# Editing an antibody against fowlpox virus FPV093

The target is FPV093, a probable FAD-linked sulfhydryl oxidase from fowlpox virus. Its site is a largely helical surface where aromatic side chains lie among asparagines and serines. The binder is an antibody Fv.

Target sequence: MDPRYWGSSFWIVIFIIITKFKHDIETCKRHLYNICKALPCAECKDHALQAIQKNNIMSSNDINYIYFFFISLYNNLVFNPERCIDIKKVKKLI

Starting binder: VH: QITLKESGPTLVKPTQTLTLTCTFSGFSLSAEGQIVSWIRQPPGKALEWLASILSGDFKTYNPSLKSRLTVTKDTSKNQVVLTMTNMDPVDTATYYCARVKDMYFDYWGQGTLVTVSS VL: DIQMTQSPSSLSTSVGDRVTITCRASQDIFSDLAWYQQKPGKAPKLLIYDATTLQSGVASRFSGSGSGTDFTFTISSLQPEDVATYFCQQSRIFPFTFGQGTKLEIK

Here is the predicted structure of the unmutated complex.
């Protein structure tokens, strides 16, 4: 499998969670937070969790803002692979 | 009433750095859920999204231009600043700032034409 | 990146006519599509979002339809003030991408 499809899988999971839980925002946020905790790159995980805190995502009730934030995070992770100290490990998880 | 206005130089030489300021009113980037974006339109061509900045100072960039773009904000002045390095004649365009609402651009500035030439 | 292809590239028609413009996405964008009007020398104005929802303050002669990859923008009865270029935009994934536009003129 082309390692680039790992990035597409992260985005697909974000979209599925937001779509399925758009009417249960607290559950939606918890699932998205847990996906970020499970990122295989420690630097990527720490960056994602810090960004969630700085942007008050867990206290937000605006599903469109939450969606914008997480696809922006995806864009930053996938198109800035130099931030991940072990890009080969991230690519293998797909 | 929500308004945005772009300001900065209208003529830039190749290799120089462009700095544009978006000044807006009627909303604040200190409020949760607020997002401002930069979009450009080369003469006679499609609009191109450049970057967005969120109220929590989170940023995202068009991957094709990411190495050349920086966006920052000054919430106290209701300003967002775009910096684009190493300008080239192909970067000649009208540059817009716009507010994002529900993943769409609901309010736009009037735009500023930036010409890159010797 | 998702390519947005508009058709036609230009259109010349009469006041009172029905106008139809199409937009096709290179992959499924569900209903994550907007339509903008841009008059000469002006910034774009949002007309329709989520493929079918009319923005507040926009005339009811404007409408949108479609989902998936094929979308249609309609002006039910063309007015003189509708002379403009019309763009679609997908908001499904980054980078946000726009159609190349349809220039609408009156005969």

Binder residues carry H: for the heavy chain or L: for the light chain, and target residues have no prefix. Numbering is sequential along each chain, not by an antibody scheme. All structures and binding effects here are computed, not measured.

In the starting model, the heavy-chain loops gather around Y65, F68 and F69, while CDR-L3 reaches W11, F15 and I71. Each variant is made from, and compared with, the best design so far, called the parent.

## 1. H:E32Y

H:E32, in CDR-H1, has no stable contact with the target. Determine whether H:E32Y retains, exceeds or falls short of the parent's predicted binding.

Result: It falls short, and the parent stays. The variant cannot be placed reliably on the target, so no contacts are available to explain the loss.

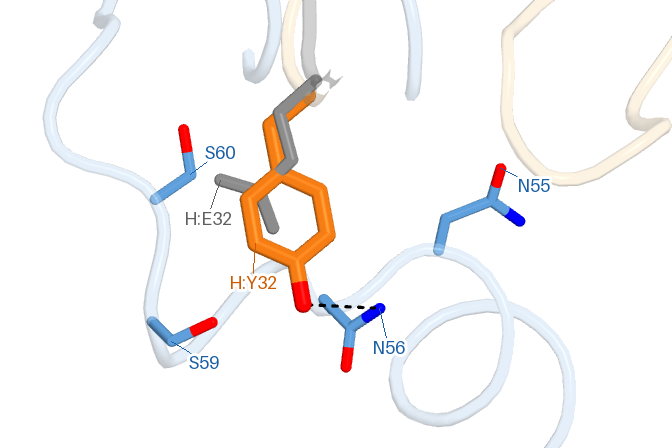
H:E32Y is shown with N55, N56, S59 and S60, the old side chain in gray, the new in orange and target residues in blue. Dashes in these pictures mark polar contacts in a single prediction; only those that persist from model to model count as bonds in the text.

## 2. L:I93F

L:I93, in CDR-L3, rests against W11. Is L:I93F predicted to make the binder stickier?

Result: No, likely unchanged, so the edit is not kept. Phenylalanine also meets only W11, suggesting that the ring adds little. Elsewhere, H:E32 gains contact with S60 and N61, while L:F94 loses F68 and S72.

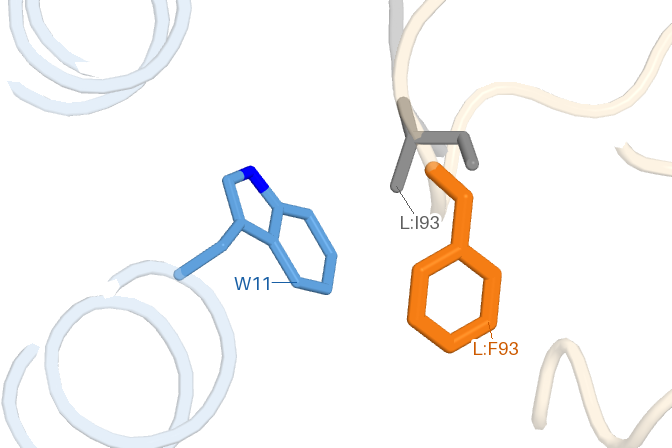
L:I93F is shown with W11.

## 3. L:D32Y

L:D32, in CDR-L1, makes no consistent target contact. Does L:D32Y reduce the binder's predicted hold?

Result: No, the modelled hold becomes far firmer, and this variant becomes the parent. Tyrosine packs against Y67, and H:M103 gains N64, although H:S55 loses its hydrogen bond to Y65. The ring probably covers aromatic surface that the short, charged aspartate cannot use.

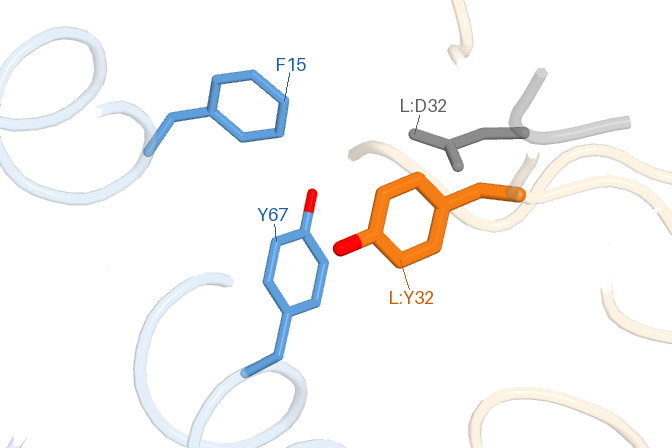
L:D32Y is shown with F15 and Y67.

## 4. H:G33N and L:I93L

H:G33, in CDR-H1, only grazes Y65, and L:I93 lies against W11. True or false: H:G33N with L:I93L is predicted to favor binding.

Result: True, and both edits carry forward. Asparagine hydrogen-bonds to S60 and packs against D62 and Y65. Leucine keeps W11 and adds Y74, and the bond from H:S55 to Y65 returns. Either the new polar contact or the wider hydrophobic packing could help, but this comparison cannot separate them.

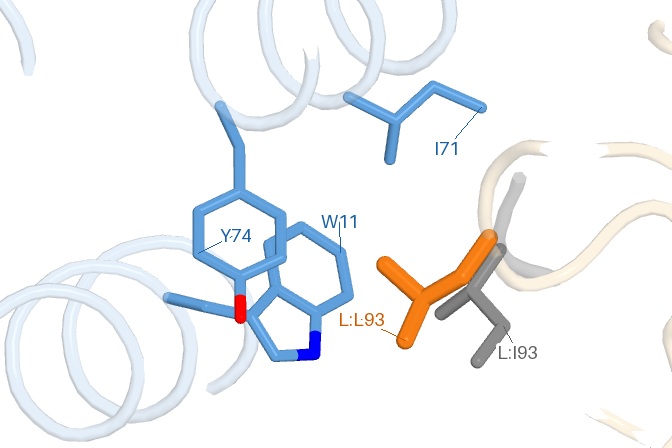
L:I93L is shown with W11, I71 and Y74.

## 5. L:F30D and L:R92E

L:F30, in CDR-L1, touches F15, while L:R92, in CDR-L3, hydrogen-bonds to Y67 through its own backbone. State whether L:F30D with L:R92E is favorable or unfavorable for predicted binding.

Result: Strongly unfavorable, and neither edit is kept. L:D30 forms salt bridges with K88 and K91, and L:E32's neighboring loop is not needed to reach K88, which L:E92 also pairs with while sitting near the like-charged D86. The F15 packing and Y67 bond disappear, as do hydrogen bonds from CDR-H2 to N75. The salt bridges apparently cannot repay these losses, though neither edit can be blamed alone.

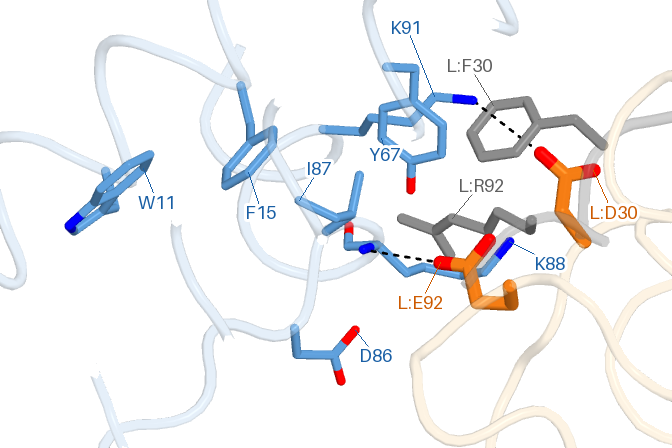
L:F30D and L:R92E are shown with F15, Y67, D86, K88 and K91.

## 6. H:S52Y

H:S52, in CDR-H2, sits against F68. Determine whether H:S52Y retains, exceeds or falls short of the parent's predicted binding.

Result: It falls far short, so serine stays. No trustworthy bound arrangement emerges. Other binder side chains already surround F68, so a plausible explanation is that tyrosine has no room.

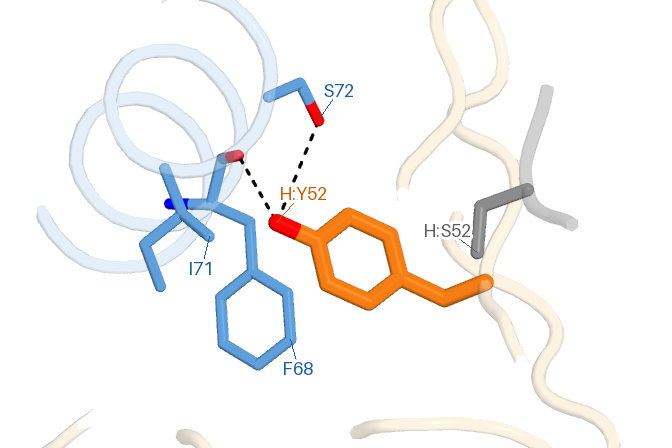
H:S52Y is shown with F68, I71 and S72.

## 7. L:L93W and L:F94L

In CDR-L3, L:L93 contacts W11 and Y74, while L:F94 contacts F68, I71, S72 and N75. Is L:L93W with L:F94L expected to make the binder stickier?

Result: No, likely unchanged, and the parent stays. Tryptophan leaves W11 and spreads across F15, I71, Y74, I87, V90, K91 and I94. L:L94 loses F68, and L:F30 loses F15. Gains and losses may cancel, so a wider footprint need not improve the prediction.

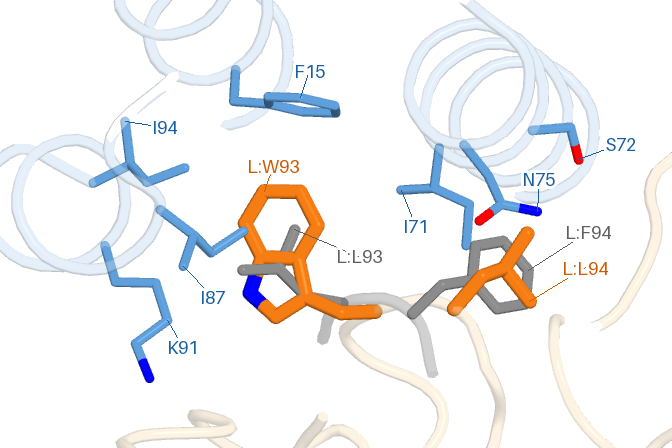
L:L93W and L:F94L are shown with F15, I71, S72, N75, I87, K91 and I94.

## 8. L:S91Y

L:S91, in CDR-L3, lightly brushes Y67 and I71. Does L:S91Y reduce how well the binder is predicted to hold on?

Result: Yes, the modelled hold is reduced, and the edit is dropped. Tyrosine only skims Y67, while H:M103 trades N64 for I71. The extra bulk may disturb its neighbors without finding useful packing of its own.

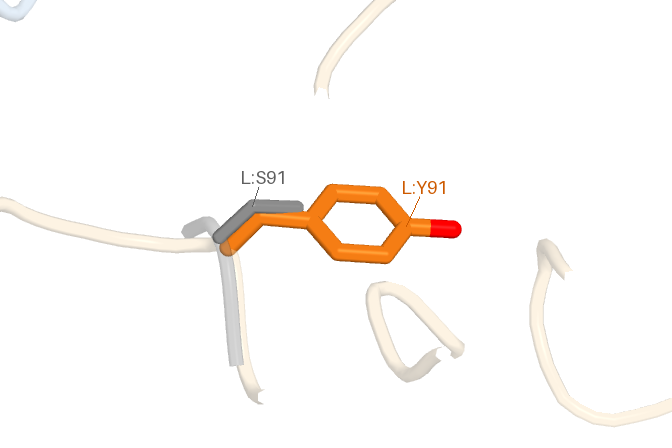
L:S91Y is shown with no target residue close enough to be drawn.

## 9. H:N33G

H:N33 hydrogen-bonds to S60 and lies against D62 and Y65. True or false: H:N33G, which restores the starting residue, is predicted to favor binding.

Result: False; it is predicted to disfavor binding, so asparagine stays. Glycine keeps only a faint touch on Y65, and H:S55 loses its bond to that residue. Because L:L93 remains, this variant isolates a benefit of asparagine in this parent, probably from its contacts around S60 and Y65.

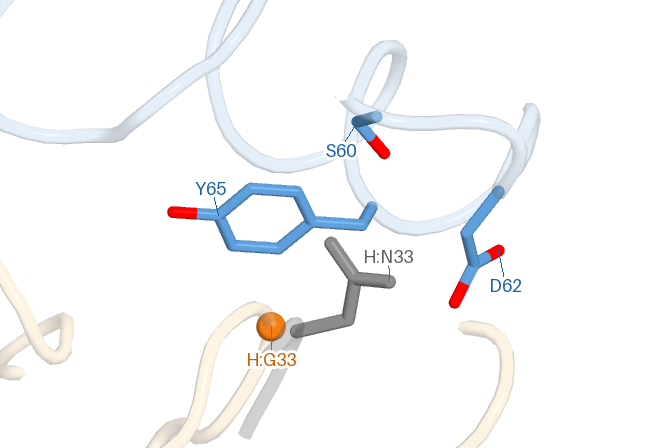
H:N33G is shown with S60, D62 and Y65.

## 10. L:R92Q

The backbone of L:R92 hydrogen-bonds to Y67. State whether L:R92Q is favorable or unfavorable for predicted binding.

Result: Favorable, and this variant becomes the parent. Glutamine keeps the backbone bond and adds nothing new, so the contacts do not explain the gain. Removing a positive charge may ease repulsion from K88 and K91. Glutamate also removes that charge in variant 5, but it brings a negative one near D86 and comes with another edit.

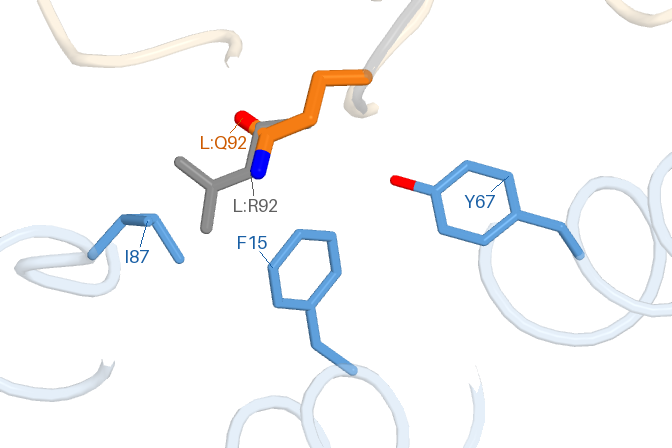
L:R92Q is shown with F15, Y67 and I87, the old binder laid onto the new pose.

## 11. H:D102N

H:D102, in CDR-H3, hydrogen-bonds to N64 and lies near the similarly charged D62. Determine whether H:D102N retains, exceeds or falls short of the parent's predicted binding.

Result: It retains it, and the parent is unchanged. Asparagine preserves the N64 bond and removes the like-charge pairing, which suggests that this repulsion costs little.

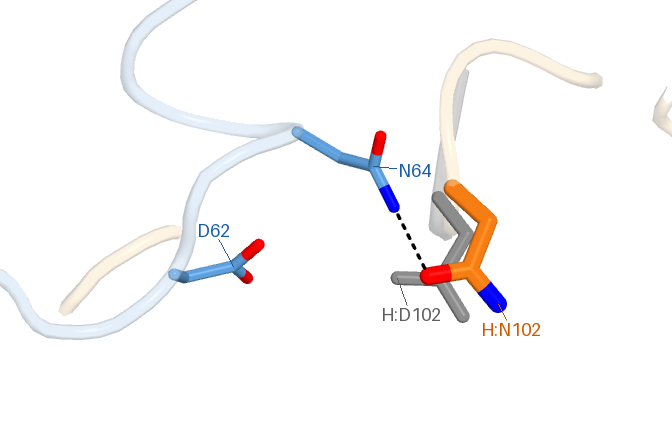
H:D102N is shown with D62 and N64.

## 12. L:Y32L

In the current parent, L:Y32 packs against F15 and Y67. Is L:Y32L predicted to make the binder stickier?

Result: No, likely less sticky, so tyrosine stays. Leucine scarcely reaches either ring. Together with variant 3, this suggests that the position benefits from tyrosine's reach and flat aromatic face, which hydrophobicity alone does not replace.

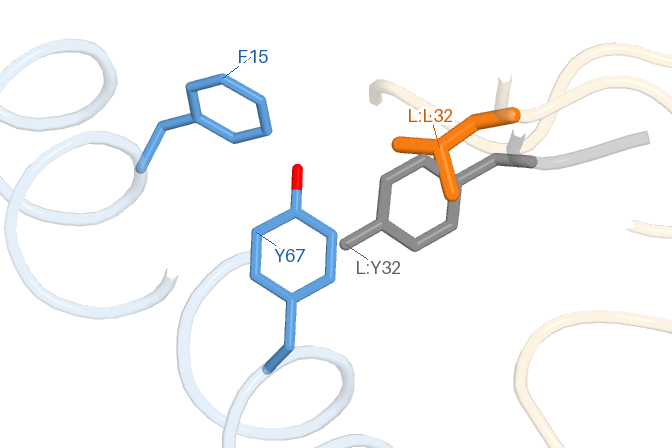
L:Y32L is shown with F15 and Y67.

## 13. H:L54W

H:L54, in CDR-H2, nestles among Y65, F68 and F69. Does H:L54W loosen the binder's predicted hold?

Result: Yes, the modelled hold is reduced, and leucine stays. Tryptophan keeps those partners and adds N55, but H:S52 loses F68, and the hydrogen bonds from H:N33 to S60 and H:S55 to Y65 break. Despite some new contacts elsewhere, the large ring seems to displace well-fitted neighbors.

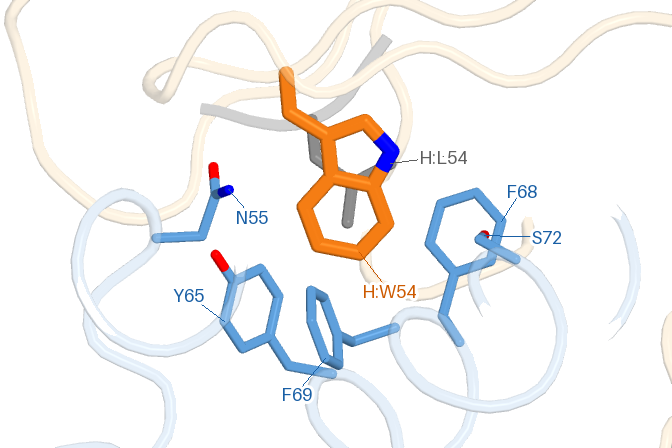
H:L54W is shown with N55, Y65, F68, F69 and S72.

## 14. H:N33G

The parent now carries L:Q92, and H:N33 still bonds to S60 and touches D62 and Y65. True or false: in this parent, H:N33G is predicted to favor binding.

Result: False; predicted binding is about the same, and the parent stays. Glycine again gives up nearly all of asparagine's contacts. This time H:E32 settles against S60 and H:D102 against N64, which may compensate. The benefit seen in variant 9 therefore seems to depend on context.

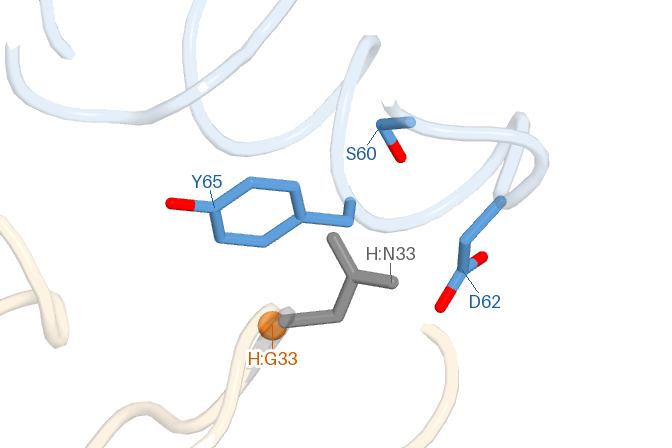
H:N33G is shown with S60, D62 and Y65.

## What the predictions favor

The best design is variant 10, which carries H:G33N, L:D32Y, L:R92Q and L:I93L. Its predicted binding is far better than the start's, and its interface is modelled with confidence.

Final binder: VH: QITLKESGPTLVKPTQTLTLTCTFSGFSLSAENQIVSWIRQPPGKALEWLASILSGDFKTYNPSLKSRLTVTKDTSKNQVVLTMTNMDPVDTATYYCARVKDMYFDYWGQGTLVTVSS VL: DIQMTQSPSSLSTSVGDRVTITCRASQDIFSYLAWYQQKPGKAPKLLIYDATTLQSGVASRFSGSGSGTDFTFTISSLQPEDVATYFCQQSQLFPFTFGQGTKLEIK

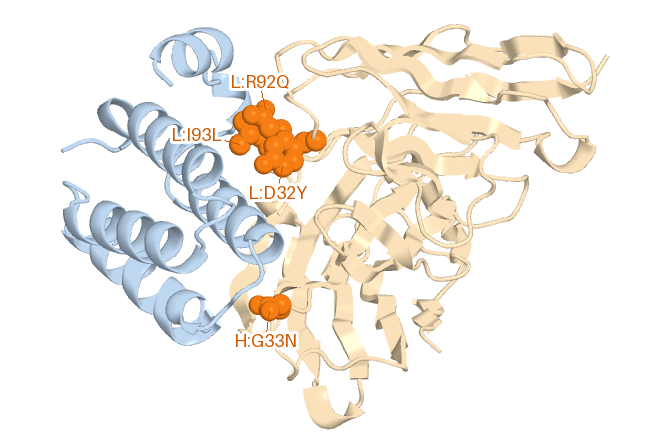
The final complex is shown with the target in pale blue, the binder in pale orange and side chains that differ from the start as orange spheres.

The modelled interface centers on F68, enclosed by H:I35, H:S52, H:L54, H:V100, H:M103, L:F94 and L:F96. Beside it, H:F58 covers F69 and L73, and CDR-H2 hydrogen-bonds to N55, Y65, N75 and N76. Most of these binder positions are never edited, so their importance is inferred from contacts.

The predictions most clearly favor an aromatic side chain, L:Y32, reaching F15 and Y67. They also prefer neutral L:Q92 to arginine and, less consistently, polar H:N33 to glycine. The position of L:L93 appears to accept several hydrophobic side chains, and H:D102 serves about equally well as asparagine.

They favor keeping H:S52 and L:S91 small and H:L54 medium-sized and hydrophobic. The changes to avoid are bulky rings at those positions, tyrosine in place of H:E32, and acidic replacements for L:F30 and L:R92 together, even though these form salt bridges.